The starting design is a nanobody that sits against the beta strands of its target, a DUF2249 domain-containing protein, holding on through its CDR1 and CDR3 loops.

Target: MADLQLDLRGLAPPEPMERILQWLDAASAGETLLAHLPHTPYPLYDHLRLRRCHWECAEQADGSALLCVQRD

Starting nanobody: QVQLVESGGGVVQTGDSLMLSCTVSGHYFLILSMGWFRQTPRKQREFVAAINSRGTSTIYGNSVKGRFTVSRDNAKNMVYLRMNSLKPEDTAVYFCAVRYFFRRRGTGEKDYKYWGQGTQVTVSS

In silico complex, binder last:
């Protein structure tokens, strides 16, 4: 299984974004990350647009966010 | 980790309706797409239906279109398969499964990451 699951809610900015981008830059095509984040990661999206990936994000009722990123 | 448990199977007669449920545990239900598959002893696992994470898009296998409806309740972390006008050919073990990202062409079992243990549906003549 090529996926990774990270709970990043305890980390202060910019650590969640850095962890996600570090994983993505080392990932092979088809590898997937699931991340639980303290809030919707709006600043991350511009960085994701510059890379070969696609993603989906869902906000939860408590204000946290779930992110799924897959390297193309 | 994602765990899936199917329920609602049983023995019914031709023409009956039945609703299957899938309870999905873990933290990621809201971002996951869901599928239903079925397996008979003599055939490969067959795609039945799929639904995206938001519940706004669905796909059905040709053999069940017009008879089966997939739906989800995101507040309860549950996915459903309503089966109407059941036929003996629908007899199978039914499995729910999850995948990342919804794709209309991705109806193969290889696209699904986590699977339940299955629930038996038997349709008598």
């Amino acid at each position: 299984m090529a996926d990774l699951q990270l709970d990043l809610r305890g980390l202060a900015p910019p650590e969640p974004m850095e962890r996600i981008l570090q994983w993505l830059d080392a990932a092979s095509a088809g590898e997937t990350l699931l991340a639980h984040l303290p809030h919707t990661p709006y600043p991350l999206y511009d960085h994701l647009r510059l890379r070969r990936c696609h993603w989906e994000c869902a906000e939860q009722a408590d204000g946290s966010a779930l992110l799924c990123v897959q390297r193309d | 980790q994602v765990q899936l448990v199917e329920s609602g199977g049983g023995v019914v007669q031709t023409g009956d309706s039945l609703m299957l449920s899938c309870t999905v545990s873990g933290h990621y239900f809201l971002i996951l797409s869901m599928g239903w598959f079925r397996q008979t002893p003599r055939k490969q696992r067959e795609f039945v239906a799929a639904i995206n994470s938001r519940g706004t898009s669905t796909i059905y296998g040709n053999s069940v279109k017009g008879r089966f409806t997939v739906s989800r309740d995101n507040a309860k972390n549950m996915v459903y398969l309503r089966m109407n006008s059941l036929k003996p050919e629908d007899t199978a073990v039914y499995f729910c499964a999850v995948r990342y990202f919804f794709r209309r062409r991705g109806t193969g079992e290889k696209d699904y990451k986590y699977w339940g243990q299955g629930t038996q549906v038997t349709v008598s003549s």

Numbering is sequential along each chain, not by an antibody scheme. In CDR1, Tyr28 rests on target Leu34 and Leu66, and Ile31 lies along target residues 56 to 58. In CDR3, Tyr100 and Phe101 meet target Cys68, Arg103 hydrogen-bonds to target His54, and Tyr114 reaches target Met1. All structures here are predicted, and all outcomes are computed from them rather than measured.

## Round 1: Positions 53, 100 and 114

Binder Ser53 grazes target Glu56, Tyr100 hydrogen-bonds to target Asp3, and Tyr114 leans on target Met1. What follows from the swaps Ser53His, Tyr100His and Tyr114Arg?

Predicted affinity falls, and the starting design remains the current lead. Losing both tyrosines may remove useful packing, but the variant cannot be placed reliably enough to tell.

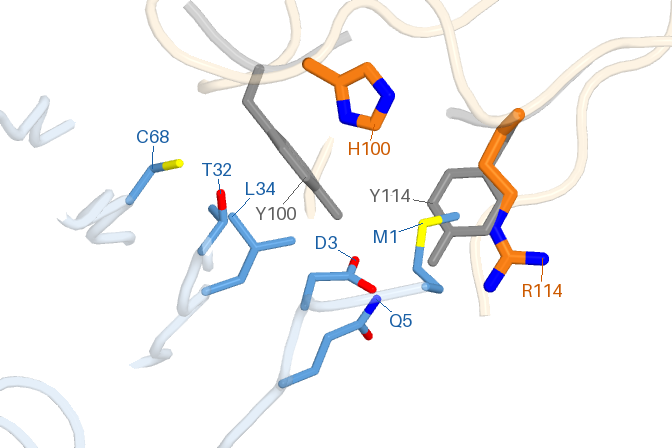
Tyr100His and Tyr114Arg are overlaid on the earlier pose near target Met1, Asp3 and Leu34, with old side chains gray, new ones orange and target residues blue. The close-ups each come from a single predicted structure, whose polar contacts are dashed; the discussion ignores those that don't recur across predictions.

## Round 2: Positions 100, 105 and 107

Besides bonding to target Asp3, binder Tyr100 covers target Thr32, Leu34 and Cys68. Binder Arg105 and Thr107 make no lasting contact. How do Tyr100Phe, Arg105Asp and Thr107Ile fare?

The set is predicted to be neutral and is not kept. Phe100 touches target Met1, Ala2, Leu34 and Cys68, while the other two stay off the interface. The tyrosine's hydrogen bond appears dispensable.

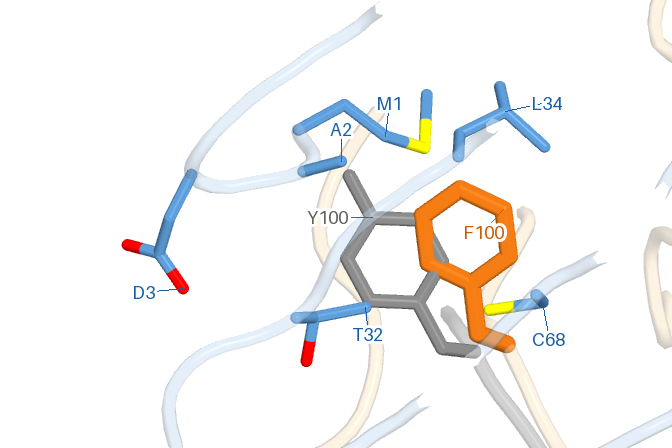
Tyr100Phe is shown with target Met1, Ala2, Asp3, Leu34 and Cys68.

## Round 3: Positions 27, 31, 100 and 114

Binder His27 skims target Gln60 and Leu66, and Ile31 lies on target Glu56, Cys57 and Ala58. With Tyr100 and Tyr114 seated as before, what comes of His27Tyr, Ile31Tyr, Tyr100Phe and Tyr114Pro?

By the model, this variant is far less likely to bind, and it is dropped. No dependable pose shows why, though a ring at 31 could crowd the strand and proline could distort CDR3.

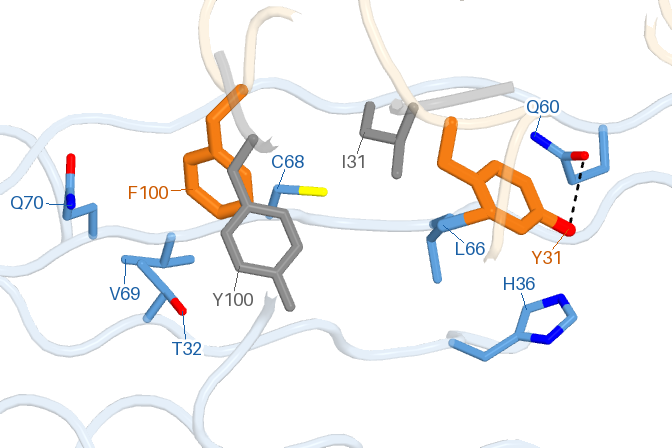
Tyr100Phe and Ile31Tyr appear with target Thr32, His36, Leu66 and Cys68.

## Round 4: Positions 28, 30 and 100

Binder Tyr28 sits on target Leu34 and Leu66, Leu30 brushes the area around target Gln60, and Tyr100 still bonds to target Asp3. What do Tyr28Phe, Leu30Ala and Tyr100Phe do?

Predicted affinity rises sharply, making this the current lead. Phe28 keeps both leucines and adds target Gln5, Ala35 and His36. Ala30 stays peripheral, and Phe100 loses the hydrogen bond but adds target Met1. Elsewhere, binder Leu32 meets target Leu34, and binder Lys113 forms a salt bridge with target Asp3. Without its hydroxyl, ring 28 may settle better into a largely nonpolar patch, although no swap is isolated here.

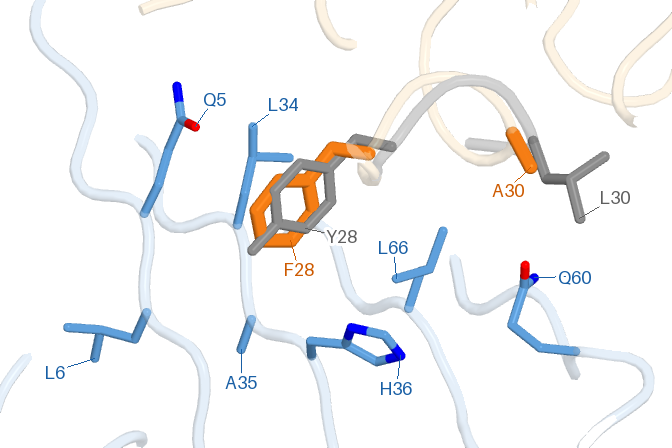
Tyr28Phe and Leu30Ala are drawn with target Gln5, Leu34, His36, Gln60 and Leu66.

## Round 5: Positions 31 and 114

Binder Ile31 now touches target Glu56, Cys57, Ala58 and Leu66, while Tyr114 hydrogen-bonds to target Asp3. What is the effect of Ile31Val with Tyr114Glu?

The modelled interaction gets stronger, and both swaps are carried forward. Val31 keeps those neighbours and adds target Cys68, whereas Glu114 only grazes target Met1. Binder Val2 and Leu32 now meet that methionine, and binder His27 meets target His36, though some contacts go, including Leu32's with target Leu34. The shorter valine may let CDR1 seat more closely, but the credit belongs to the pair.

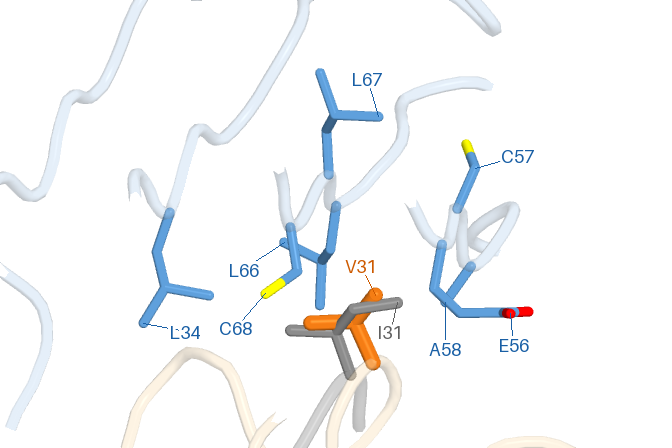
Ile31Val is shown beside target Glu56, Cys57, Ala58, Leu66 and Cys68.

## Round 6: Positions 28, 31 and 100

Binder Phe28 reaches target His36, Val31 reaches target Cys68, and Phe100 covers target Met1, Ala2, Thr32 and Cys68. What if Phe28Tyr, Val31Ile and Phe100Tyr restore the original residues?

Predicted affinity falls steeply, so the current lead stands. Tyr28 bonds to the backbone of target Leu6 but leaves His36, and Ile31 leaves target Cys68. Tyr100 bonds to the backbone of target Met1 and Ala2, while binder Arg103 loses its hydrogen bond. The new bonds may not repay the cost of stripping water from the hydroxyls.

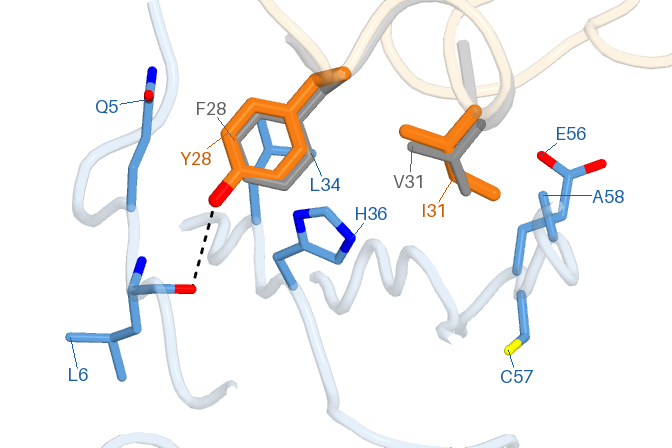
Phe28Tyr and Val31Ile appear with target Leu6, Leu34, His36 and Glu56.

## Round 7: Positions 31, 54, 98 and 101

Binder Phe101 spans target His54, Trp55, Glu56, Cys68, Val69 and Gln70, sharing part of that surface with Val31. Binder Arg54 forms a salt bridge with target Glu56, and Val98 touches target Met1. How do Val31Ile, Arg54Val, Val98Trp and Phe101Asn turn out?

They are predicted to be strongly deleterious and are discarded. The pose shifts, the salt bridge goes, and Trp98 merely skims target Gln5. Ile31 stays on the strands, but Asn101 holds only target Glu56. A small amide probably cannot replace the ring's broad coverage.

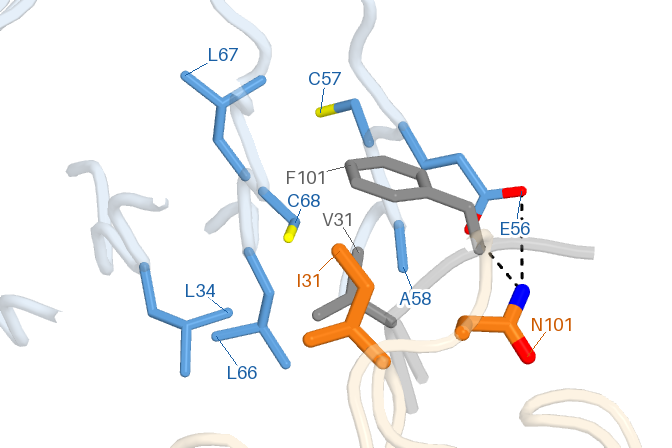
Val31Ile and Phe101Asn are drawn with target Glu56, Cys57, Leu66 and Cys68.

## Round 8: Positions 31 and 100

Binder Val31 and Phe100 both touch target Cys68. What happens with just Val31Ile and Phe100Tyr?

The modelled interaction weakens, and neither is kept. Ile31 again loses target Cys68, and Tyr100 again bonds to the target's N-terminal backbone. The loss is smaller than in round 6, which differs only by Phe28Tyr, so phenylalanine seems to suit position 28 in its own right.

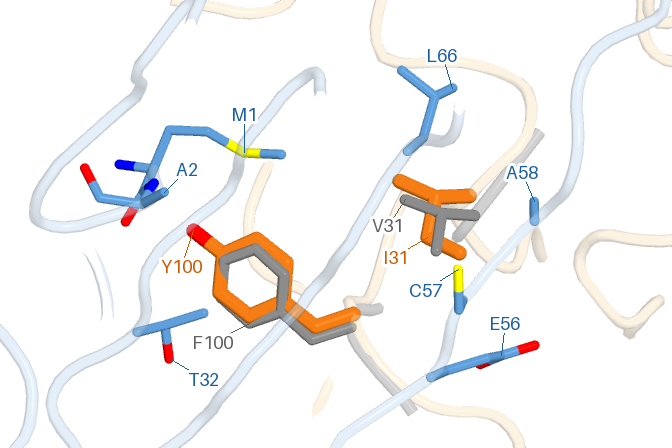
Val31Ile and Phe100Tyr are shown with target Met1, Ala2, Glu56 and Leu66.

## Round 9: Positions 28, 30, 32 and 53

Binder Phe28 fills the patch around target Leu34, Leu32 touches target Met1, and Ala30 and Ser53 make only glancing contact. What about Phe28Leu, Ala30Ser, Leu32Trp and Ser53Val?

The model makes binding much less likely, and the current lead is unchanged. With no trustworthy pose, the lost ring at 28 and added bulk at 32 are only possible causes.

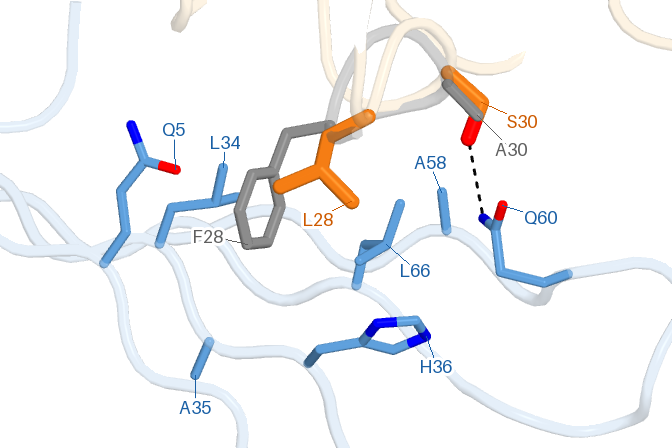
Phe28Leu and Ala30Ser appear with target Leu34, His36, Gln60 and Leu66.

## Round 10: Positions 30 and 101

Binder Ala30 lightly brushes target Ala58, Gln60 and Leu66, while Phe101 bridges the strands bearing target Glu56 and Cys68. Where do Ala30Leu and Phe101Ile take the design?

Predicted affinity falls, and the pair is set aside. Leu30 rests on target Ala58 and Leu66, but Ile101 misses target Glu56 and Val69. Binder Val2, Leu32 and Val98 release target Met1 as Glu114 engages it. A flat ring probably covers these strands better than a branched chain.

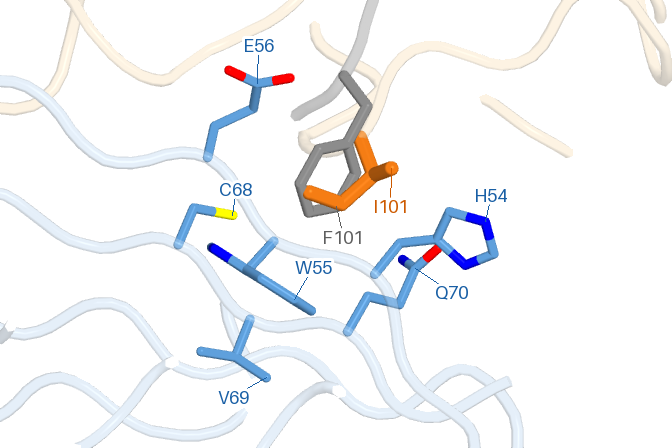
Phe101Ile is drawn against target His54, Trp55, Glu56, Cys68, Val69 and Gln70.

## Round 11: Positions 53, 54, 109 and 111

Target Glu56 is grazed by binder Ser53 and salt-bridged by binder Arg54, while binder Glu109 and Asp111 have no steady partner. What results from Ser53Tyr, Arg54Asn, Glu109Ala and Asp111Glu?

The combination is predicted to be beneficial and becomes the current lead. Tyr53 lies on target Glu56 and Ala58, and the other three make no lasting contact. The ring's packing plausibly outweighs the lost salt bridge, since exposed charge pairs often contribute little in water.

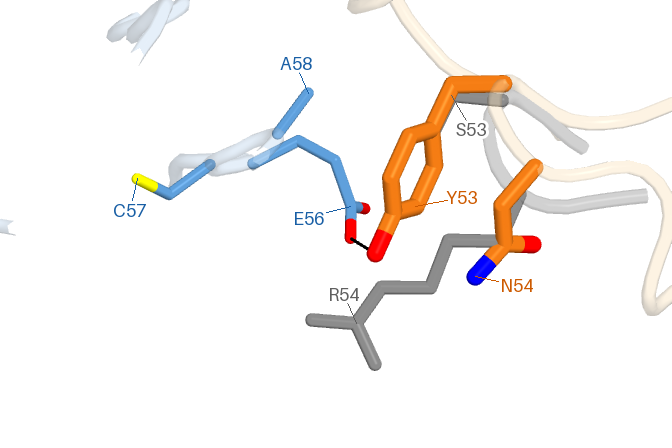
Ser53Tyr and Arg54Asn are shown near target Glu56, Cys57 and Ala58.

## Round 12: Positions 32, 101, 103 and 114

Binder Phe101 spans its two strands and Arg103 bonds to target His54, while Leu32 and, faintly, Glu114 touch target Met1. How does the design respond to Leu32Gly, Phe101Gly, Arg103His and Glu114Ser?

The modelled interaction gets far weaker, so nothing carries over. Gly32 and Ser114 lose contact, Gly101 hardly reaches the surface, and His103 moves to target Gln70. Binder Phe102 takes over target residues 54 to 56, apparently without making up for the missing side chains.

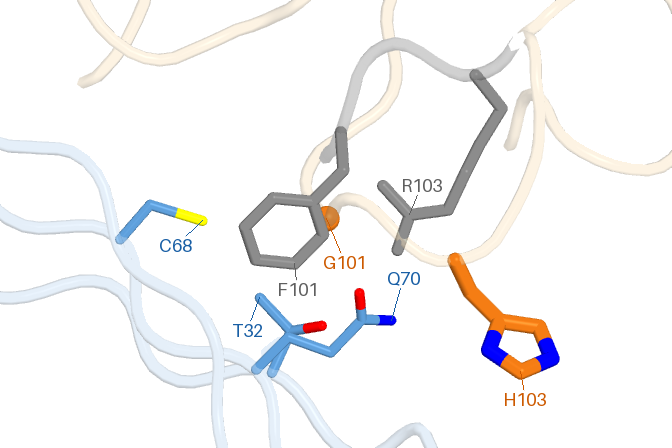
Phe101Gly and Arg103His appear with target Thr32, Cys68 and Gln70, the old binder overlaid on the new pose.

## Round 13: Positions 27, 32 and 53

Binder His27 hydrogen-bonds to target His36, Leu32 meets target Met1, and Tyr53 covers target Glu56 and Ala58. What do His27Asn, Leu32Gln and Tyr53Lys bring?

A large fall in predicted affinity leaves the current lead in place. Asn27 and Gln32 only brush the target. Lys53 forms a salt bridge with target Glu56 but leaves Ala58, and that charge pair seems too little to offset the lost packing.

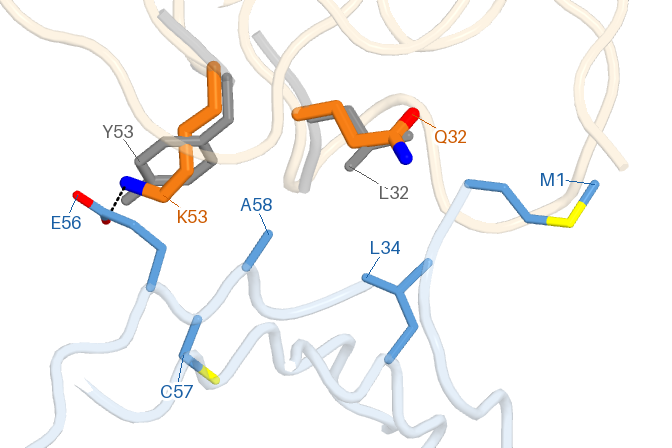
Tyr53Lys and Leu32Gln are drawn with target Met1, Leu34, Glu56 and Ala58.

## Round 14: Positions 31, 100 and 101

Binder Val31, Phe100 and Phe101 converge on target Cys68. What follows from Val31Ile, Phe100Tyr and Phe101Met?

The trio is predicted to be highly deleterious and is dropped. All three lose that cysteine, and Met101 retains only target Gln70. The fall exceeds that of round 8, pointing to the flexible methionine, although the current lead has changed in between.

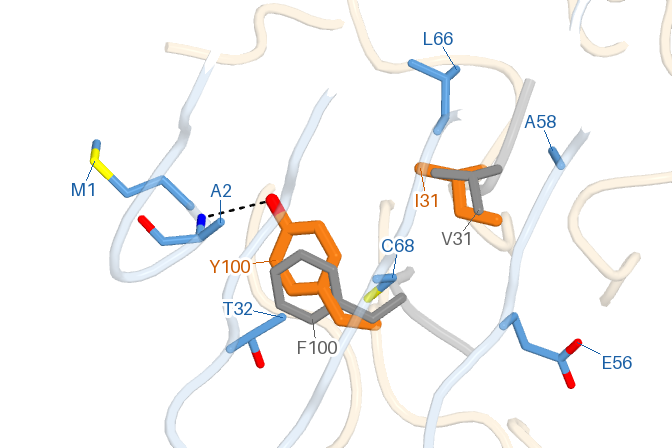
Val31Ile and Phe100Tyr are shown with target Met1, Ala2, Glu56 and Cys68.

## Round 15: Positions 33, 53, 103 and 114

Binder Tyr53 rests on target Glu56 and Ala58, Arg103 bonds to target His54, Glu114 skims target Met1, and Ser33 has no steady contact. How do Ser33Ala, Tyr53Ser, Arg103Gly and Glu114Tyr fare?

Binding becomes far less likely by the model, and the current lead holds. Ser53 hydrogen-bonds to target Glu56, the other three make no lasting contact, and packing around target Met1 thins. Losing both the ring and the arginine is a plausible cause, even though binder Arg104 reaches target His54.

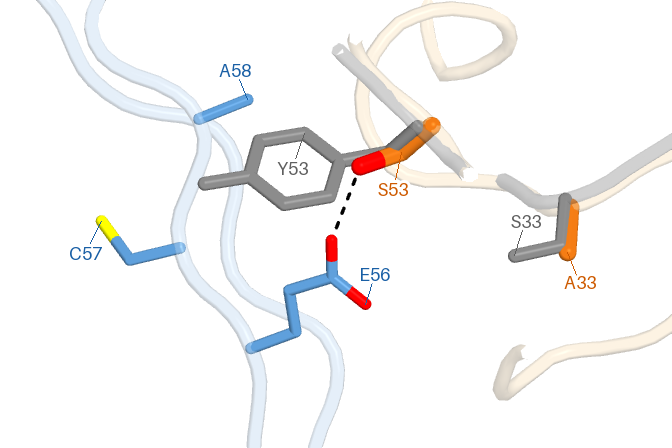
Tyr53Ser and Ser33Ala appear with target Glu56, Cys57 and Ala58.

## Round 16: Positions 53, 100, 103 and 113

Binder Phe100 presses on target Met1, which binder Lys113 only grazes, and Tyr53 and Arg103 hold target Glu56 and His54 respectively. What comes of Tyr53Phe, Phe100Val, Arg103Gly and Lys113Tyr?

Predicted affinity drops heavily, and these swaps are not kept. Phe53 preserves the ring's contacts, but Gly103 makes none. Binder Val100, Val2 and Leu32 all lose target Met1, although Tyr113 gains it. The smaller residues at 100 and 103 are the likeliest causes.

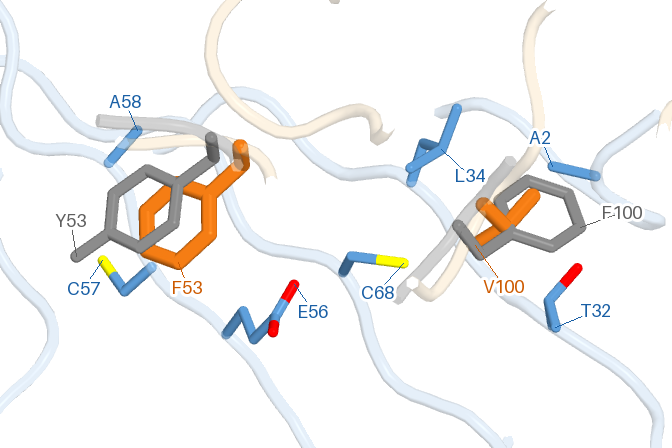
Phe100Val and Tyr53Phe are drawn with target Ala2, Thr32, Glu56, Ala58 and Cys68.

## What this target wants

The best design is that of round 11, with a predicted affinity far above the start. It carries Tyr28Phe, Leu30Ala, Ile31Val, Ser53Tyr, Arg54Asn, Tyr100Phe, Glu109Ala, Asp111Glu and Tyr114Glu.

Final nanobody: QVQLVESGGGVVQTGDSLMLSCTVSGHFFAVLSMGWFRQTPRKQREFVAAINYNGTSTIYGNSVKGRFTVSRDNAKNMVYLRMNSLKPEDTAVYFCAVRFFFRRRGTGAKEYKEWGQGTQVTVSS

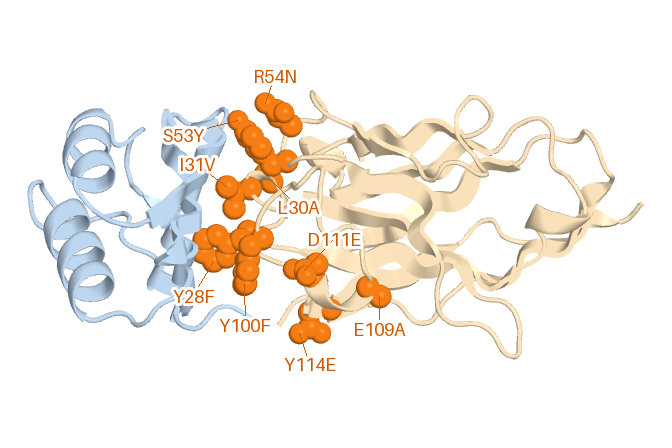
The final complex shows the target in pale blue and the binder in pale orange, with side chains changed from the start as orange spheres.

The predictions favor close, mostly nonpolar packing across the target's strands. On the binder, that means phenylalanine at 28 over target Leu34 and Leu66, with a compact valine at 31 and phenylalanines at 100 and 101 around target Cys68. A ring at 53 extends the cover over target Glu56 and Ala58. At the edges, they favor keeping binder His27 and Arg103 bonded to the target's histidines, and binder Val2, Leu32 and Val98 around target Met1.

They disfavor removing the ring at 101, restoring the hydroxyl at 28, enlarging 31, or trading packing for a lone hydrogen bond or salt bridge. Because every round changes several residues, these preferences are inferences, best supported at positions 28 and 101.